# Substitutions in a minibinder against an Activator of HSP90 ATPase 1 family protein

The binder covered a largely acidic surface, where aspartates and glutamates flanked a small aromatic and aliphatic patch and a stretch of exposed backbone. This surface belonged to an Activator of HSP90 ATPase 1 family protein from Bacteroidota, whose sequence here may represent a single domain.

Target: MDRTKIELEYIFRASPALLYTFFTTPAALVRWFCDEVDINGTTYTFVWSGSEEVAELVEDIENELVRFEFEDYEPGEYLELKMEKSPVTGETILTITDFCDADEVDDQRQLWDSQMKQLRQETGG

Starting minibinder, 77 residues: RVRWREVNGFRYVQRRFRVRDGDETVEIPVNAAFPADDRRLDKRVRRRVRRLLRFVKLGGDDALPVILRIARRLQEQ

In silico complex, binder last:
């Protein structure tokens, strides 16, 4: 199956520091991303409807960038969340880099759009 | 569409997912491979199931059509 990289950009009024908290903290992650999560060191065990999926936090630059490698991704693939404050507007630019099957790009984009809508609601815009 | 008729040593388990649709909750039955031994689940199936479950968590009118499409694809494997 052909795998492809996708890159999506979203704008938030929330600061990079607040978004970073929402990507790395169990109490925040369960508000938008998963039903449950347990963190042991860099190992994140996410749960959706009783189904577990493990990811490693392989890069962690506080308030700037987090990168997860999921067990069910192919070698070399990752989920990256990069946070930059716009020098012009003061808003936060969130860049998501992800991987998916080439014939599922539209579904994956719809998922991120919907999740980012929820995240925006949780973080005040 | 015909599900995967060939089980190849896996047991397909129907799961019911609760999805919010406005003020109501809809149950969606999904046939998927949920064996007791997760090591045998193909990565592609795991990723599709996970995307389905992420939409289930979000709920809402926008999620239901996508959930149904993903569920259908899972049954066609």

The binder presented its arginine-rich first helix to this surface, with support from its second helix. All structures and binding effects described here were computed, not measured. Each design was made from the best one so far, called the template, and compared with it.

## R46E

Binder Arg46, in the first helix, formed a salt bridge with target Glu53 and lay against Asp72. The R46E change was predicted to hurt binding. Glutamate made no lasting target contact, and binder Arg50 lost its packing against target Trp48 and Phe70. Placing a negative charge beside two acidic residues probably turned attraction into repulsion.

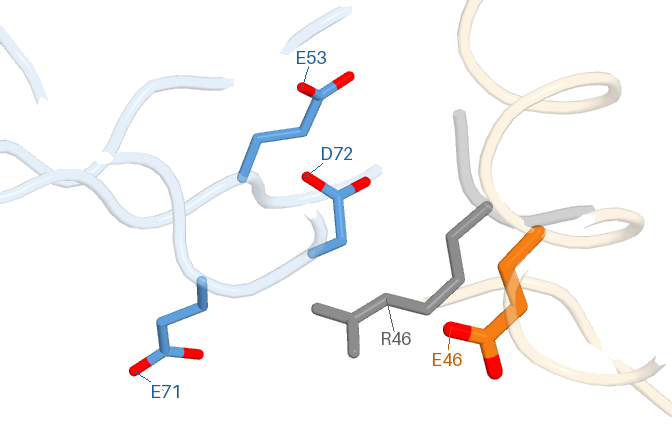
R46E near target Glu53, Glu71 and Asp72, with the old side chain gray, the new one orange and target residues blue. Throughout, dashed lines are the polar contacts of just the one model drawn; the description keeps to bonds found in a majority of the models.

## R54N + R69A

Binder Arg54 rested on target Phe33, Trp48 and Leu111 and hydrogen-bonded to Gln115, while binder Arg69 paired with target Asp107 and hydrogen-bonded to Gln110. The double mutation compromised predicted affinity. The complex could not be modeled reliably, so the new contacts were unknown, and neither substitution could be blamed alone.

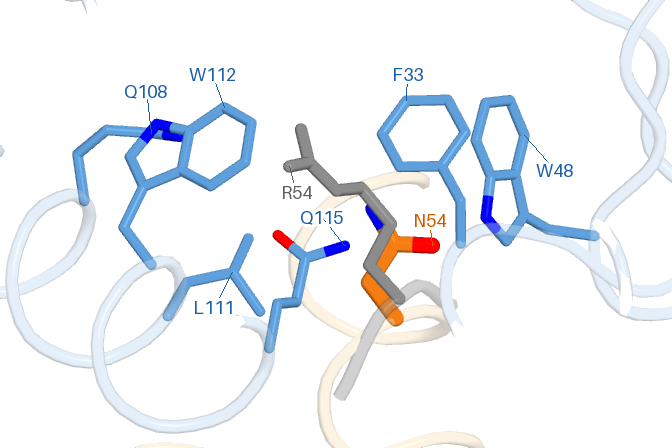
R54N with target Phe33, Trp48, Leu111 and Gln115.

## L53W

Binder Leu53, in the first helix, lay against target Trp48 and Ser49. The L53W variant was predicted to engage the target about as strongly as the template did, and was not kept. Tryptophan touched the same two residues, suggesting that the extra bulk added little. Contacts appeared at the binder's N-terminus, while binder Arg46 lost its salt bridge.

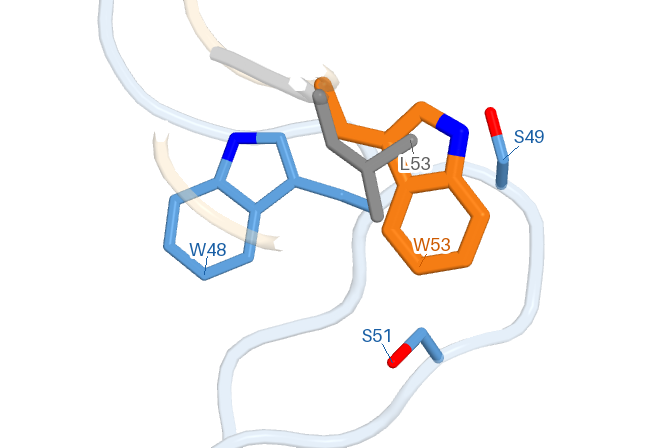
L53W beside target Trp48, Ser49 and Ser51.

## F55I

Binder Phe55 reached from the first helix to cover target Gln110 and Leu111. When modeled, F55I appeared to impair binding. Isoleucine only grazed Leu111, probably because the shorter, branched side chain could not span the helical surface that the ring had covered.

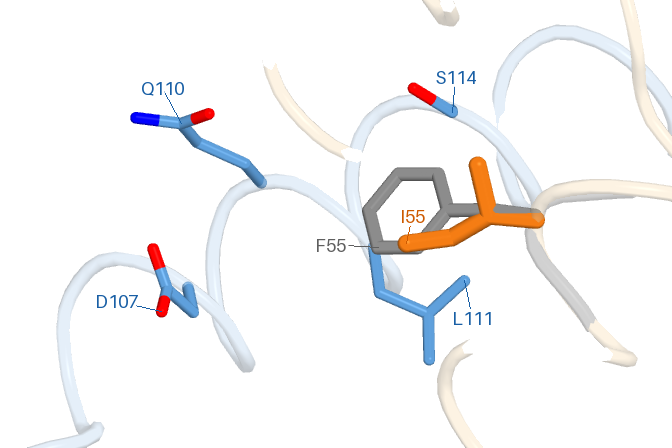
F55I facing target Asp107, Gln110, Leu111 and Ser114.

## L53Q + V56A

This design replaced binder Leu53, which touched target Trp48 and Ser49, and binder Val56, which had no stable target contact. Predicted binding was down against the template. Gln53 kept both contacts and added a hydrogen bond to target Ser51, and Ala56 stayed off the target. The contacts therefore did not explain the loss.

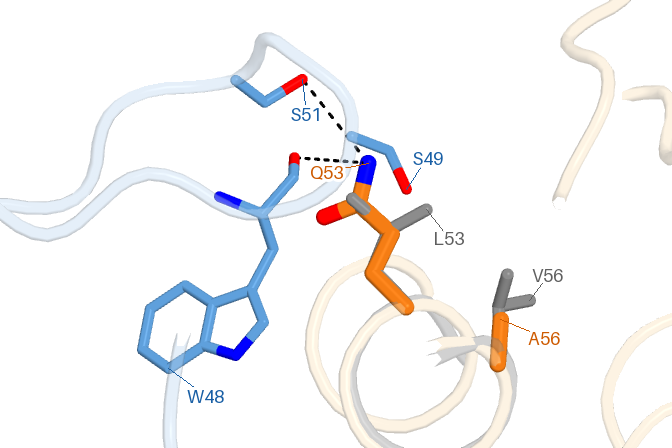
L53Q + V56A with target Trp48, Ser49 and Ser51.

## R47K

Binder Arg47 formed salt bridges with target Glu74 and Asp101, hydrogen-bonded to the Asp72 backbone, and lay against target Arg3 despite their like charges. The R47K change hurt computed binding. No dependable bound structure emerged. Lysine preserved the charge, so the site probably relied on arginine's broad guanidinium group, which can serve several acceptors at once.

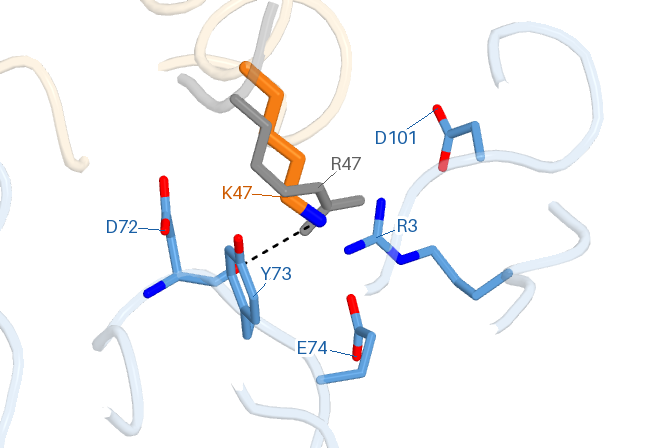
R47K among target Arg3, Asp72, Tyr73, Glu74 and Asp101.

## V7E

Binder Val7 sat in the first strand and made no persistent contact with the target. The V7E mutation greatly boosted predicted affinity, and this design became the template.

Glu7 also stayed off the target. Elsewhere, binder Arg48 and Arg50 gained salt bridges to target Asp101 and Glu53, respectively, and binder Arg47 settled against target Tyr73, while binder Arg51 and Lys57 lost some packing. An acidic residue may have steadied this very positive fold, but no direct contact accounted for the gain.

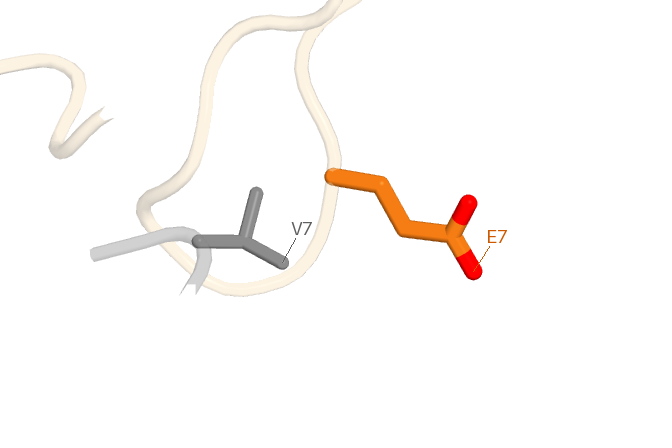
V7E, with the old binder overlaid on the new pose and no target residue near enough to draw.

## K57R

Binder Lys57, late in the first helix, hydrogen-bonded to the backbone of target Val30 and Cys34, touched Phe33 and paired with Asp35. The K57R variant was predicted to engage the target more strongly than the template did, and was carried forward with V7E. Arginine kept those interactions and added a hydrogen bond to the target Trp32 backbone. Its additional donors probably suited this cluster of carbonyls.

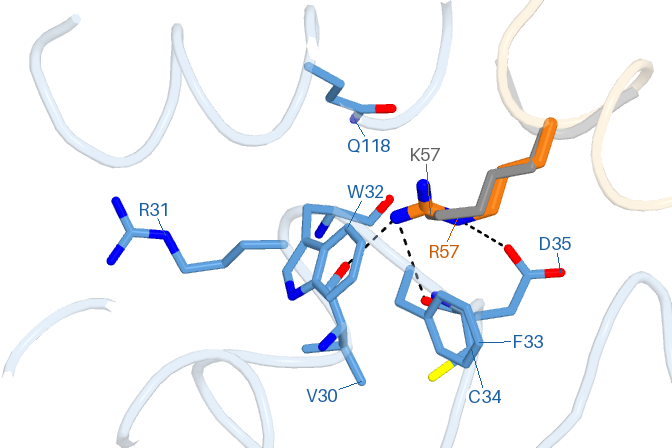
K57R against target Val30, Trp32, Phe33, Cys34 and Asp35.

## R15A + L53A

In the template, binder Arg15 reached from the second strand to hydrogen-bond with the target Ser49 backbone, and binder Leu53 touched target Trp48 and Ser49. Modeled together, R15A + L53A appeared to enhance binding, and both entered the template.

Ala15 left the interface and Ala53 made only glancing contact. However, binder Val2 gained a backbone-to-backbone hydrogen bond with target Ser49, and binder Trp4 bonded to target Ser51. Smaller side chains may have let the N-terminus approach this loop, though neither substitution was tested alone.

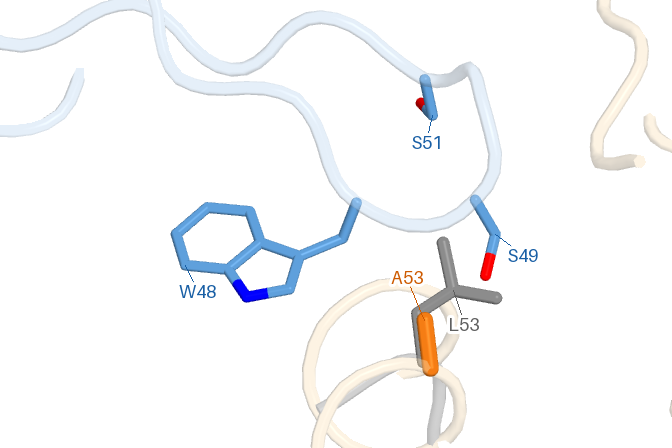
L53A beside target Trp48, Ser49 and Ser51.

## R44P + R54T

Binder Arg44 only brushed target Met1 and Asp101, while binder Arg54 lay on target Trp48 and Leu111. With both replaced, predicted binding was far down against the template. Pro44 had no stable contact, and Thr54 hydrogen-bonded to Trp48 and touched Leu111 and Gln115. Proline and threonine both tend to disfavor helices and may have disturbed this one, but their effects could not be separated.

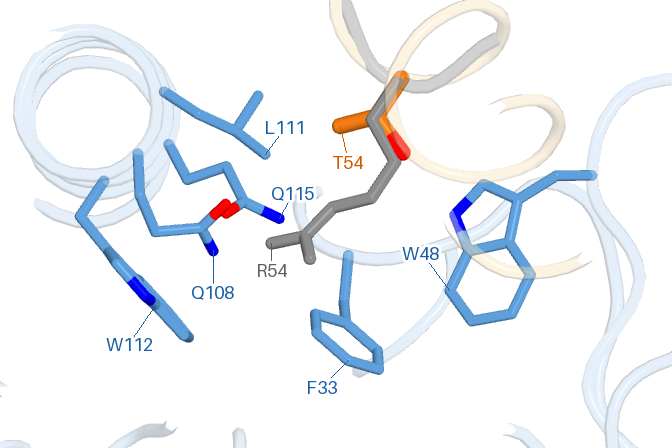
R54T with target Trp48, Leu111 and Gln115.

## A63D

Binder Ala63, in the second helix, made marginal contact with target Gln110. The A63D change was neutral for predicted binding and was not kept. Aspartate hydrogen-bonded to Gln110, a bond that perhaps did little more than replace one to water.

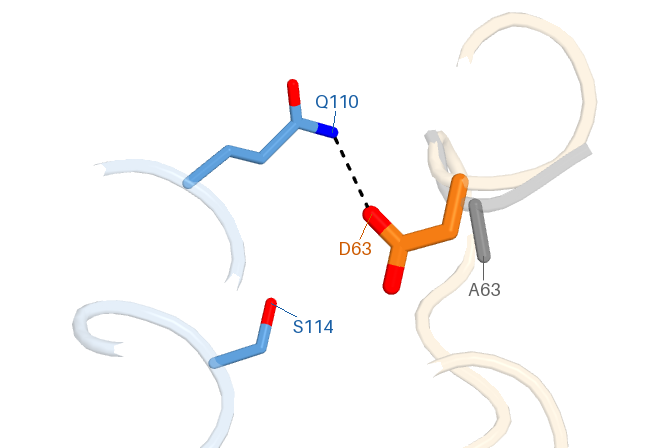
A63D near target Gln110 and Ser114.

## V30I

Binder Val30, in the third strand, had no lasting contact with the target. The V30I mutation spared predicted affinity, and the template stayed as it was. Isoleucine also remained outside the interface, where the extra carbon was apparently tolerated.

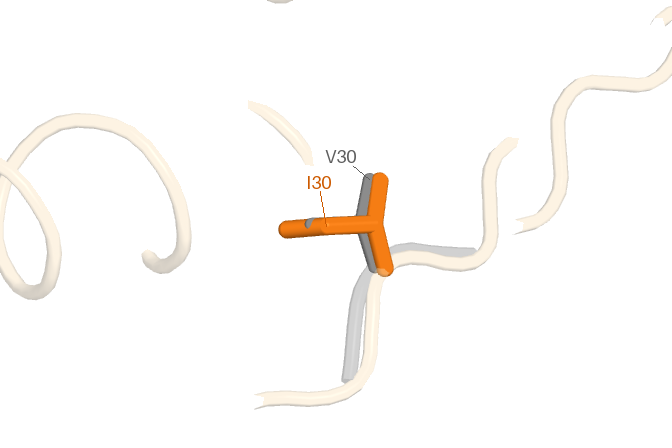
V30I on the binder, with no target residue near enough to draw.

## I28V

Binder Ile28 lay in the same strand, also without a regular partner on the target. The I28V variant was predicted to engage the target about as strongly as the template did, and was set aside. Valine made no stable contact either, consistent with a conservative change away from the binding face.

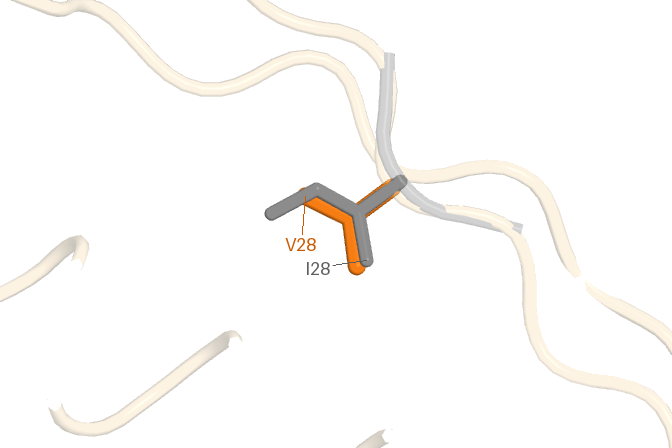
I28V on the binder, with no target residue within drawing range.

## R54Q

Binder Arg54, resting on target Trp48 and Leu111, was now replaced alone. In the model, R54Q appeared to leave binding unaffected, and the template kept arginine. Glutamine covered the same two residues, suggesting that this template did not need a positive charge there.

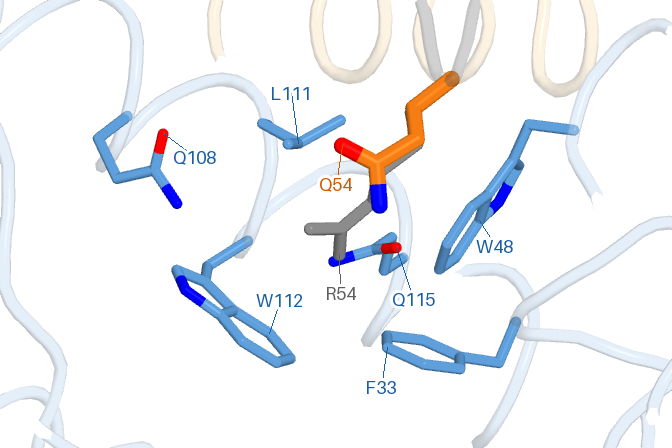
R54Q with target Phe33, Trp48, Leu111 and Gln115.

## R54Q + A63D

This design combined substitutions at binder Arg54, on target Trp48 and Leu111, and binder Ala63, at the edge of target Gln110. Predicted binding was flat against the template, which was retained. Gln54 kept its packing and hydrogen-bonded to target Gln115, while Asp63 bonded to target Gln110 and Ser114. The cost of stripping water from these polar groups may have offset the new bonds.

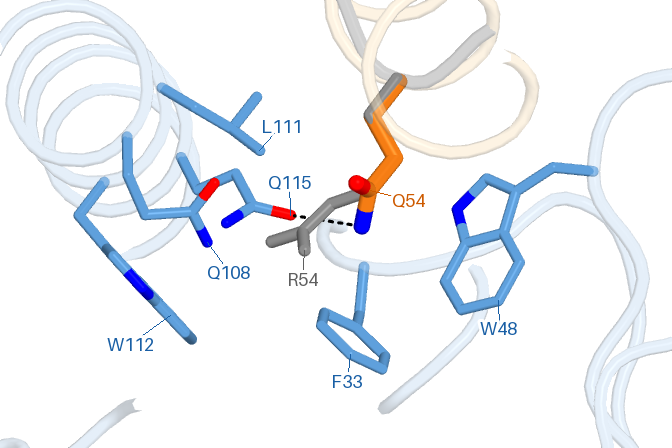
R54Q in the double substitution, with target Trp48, Leu111 and Gln115.

## R44F

Binder Arg44, early in the first helix, touched target Met1 and Asp101 only lightly. The R44F mutation severely compromised predicted affinity. Phenylalanine made the same faint contacts, and binder Arg47 lost its packing on target Tyr73, which hardly explained so large a drop. Arginine may have contributed longer-range attraction to the acidic surface or supported the helix.

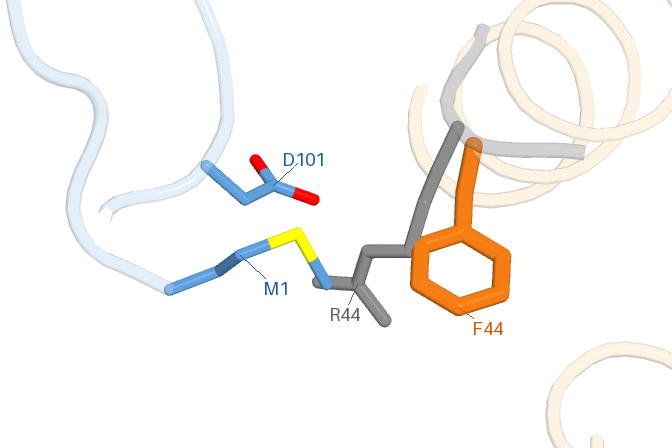
R44F near target Met1 and Asp101.

## R47F

Binder Arg47 bridged target Glu74 and Asp101, bonded to the Asp72 backbone and lay against Arg3 and Tyr73. The R47F change was predicted to hurt binding. Phenylalanine met target Tyr73, Cys100 and Gln108, and its backbone bonded to Asp72, but both salt bridges passed to binder Arg44. Like the lysine result, this pointed to a specific need for guanidinium at position 47.

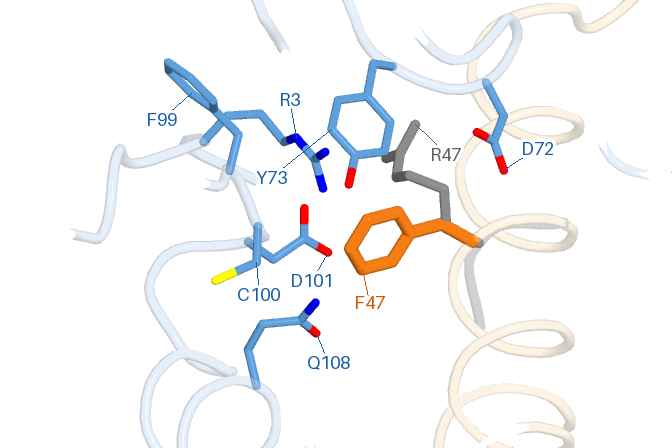
R47F among target Asp72, Tyr73, Cys100, Asp101 and Gln108.

## R57Y

Binder Arg57 hydrogen-bonded to the backbone of target Val30, Trp32 and Cys34 and paired with Asp35. The R57Y variant was predicted to engage the target less strongly than the template did. Tyrosine kept the bonds to Val30 and Trp32 and spread over target residues Trp32 to Asp35, as well as Trp48. That packing apparently did not repay the lost salt bridge and Cys34 hydrogen bond.

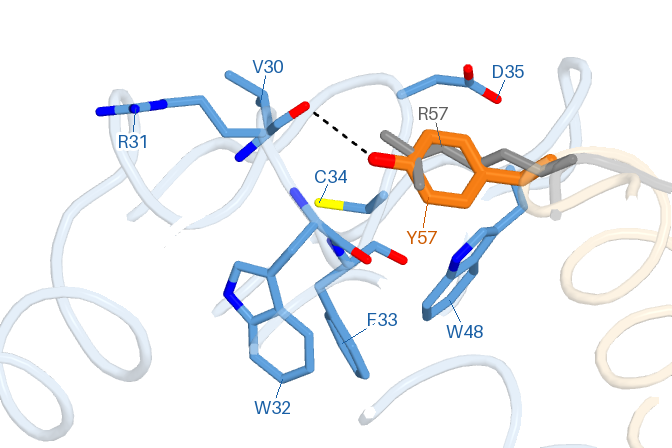
R57Y against target Val30, Trp32, Phe33, Cys34, Asp35 and Trp48.

## R57H

Histidine next replaced binder Arg57, the partner of target Asp35 and the Val30, Trp32 and Cys34 backbone. As modeled, R57H appeared to impair binding severely. Histidine touched target Cys34, Asp35 and Trp48 and bonded to Asp35 and, through its backbone, Ser49, but lost all of arginine's bonds to the target backbone. Binder Val2 and Trp4 also lost their hydrogen bonds. The short, mostly neutral side chain probably could not reach the carbonyl cluster.

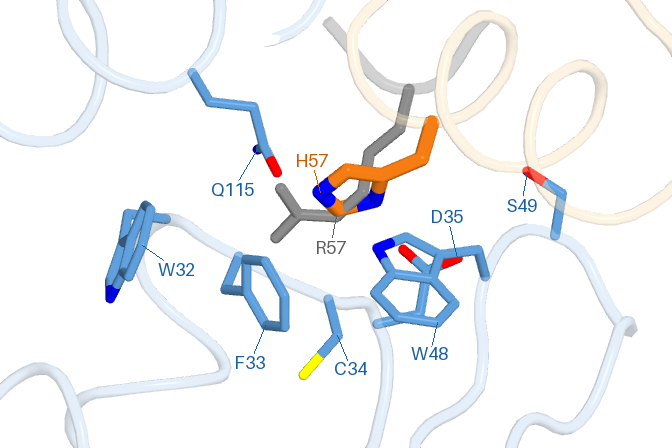
R57H with target Trp32, Cys34, Asp35, Trp48 and Ser49.

## V7E + R15A + L53A + K57R

The best design overall carried these four substitutions. It was predicted to bind far better than the starting minibinder, and its interface was modeled with confidence.

Final sequence: RVRWREENGFRYVQARFRVRDGDETVEIPVNAAFPADDRRLDKRVRRRVRRLARFVRLGGDDALPVILRIARRLQEQ

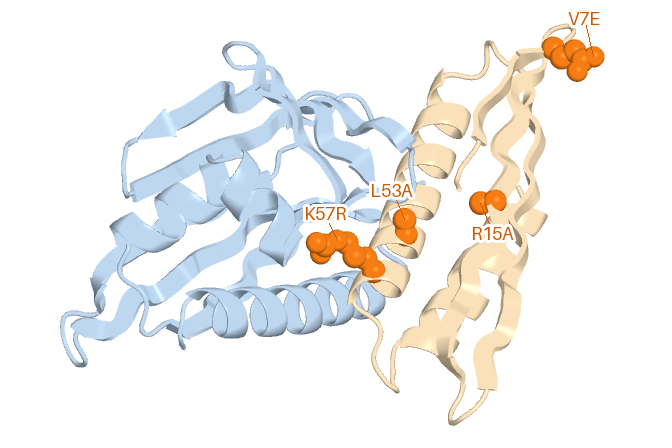
The final complex, with the target pale blue, the binder pale orange and the side chains of V7E + R15A + L53A + K57R as orange spheres.

## What this target wanted from a binder

The predictions favored an arginine-rich helix across the acidic surface. Binder Arg46, Arg47, Arg48, Arg50 and Arg51 collectively paired with target Glu53, Asp72, Glu74, Asp101 and Glu104, supported by binder Arg69 and Arg73 on the second helix. Arginine was preferred to lysine and to every aromatic residue tried at both position 47 and position 57, where it met acidic side chains and backbone together. Position 55 favored phenylalanine over isoleucine against target Gln110 and Leu111.

Beyond these anchors, the predictions favored glutamate at binder position 7 and the paired alanines at 15 and 53. Position 54 accepted glutamine, which preserved packing on target Trp48 and Leu111. Extra hydrogen bonds from binder position 63 and conservative substitutions at 28 and 30 offered no clear benefit.

The models argued against a negative charge at binder position 46, histidine at 57 and the loss of Arg44. Both designs that replaced Arg44 had much weaker predicted binding, so sparse contact was no assurance that a residue was free to change.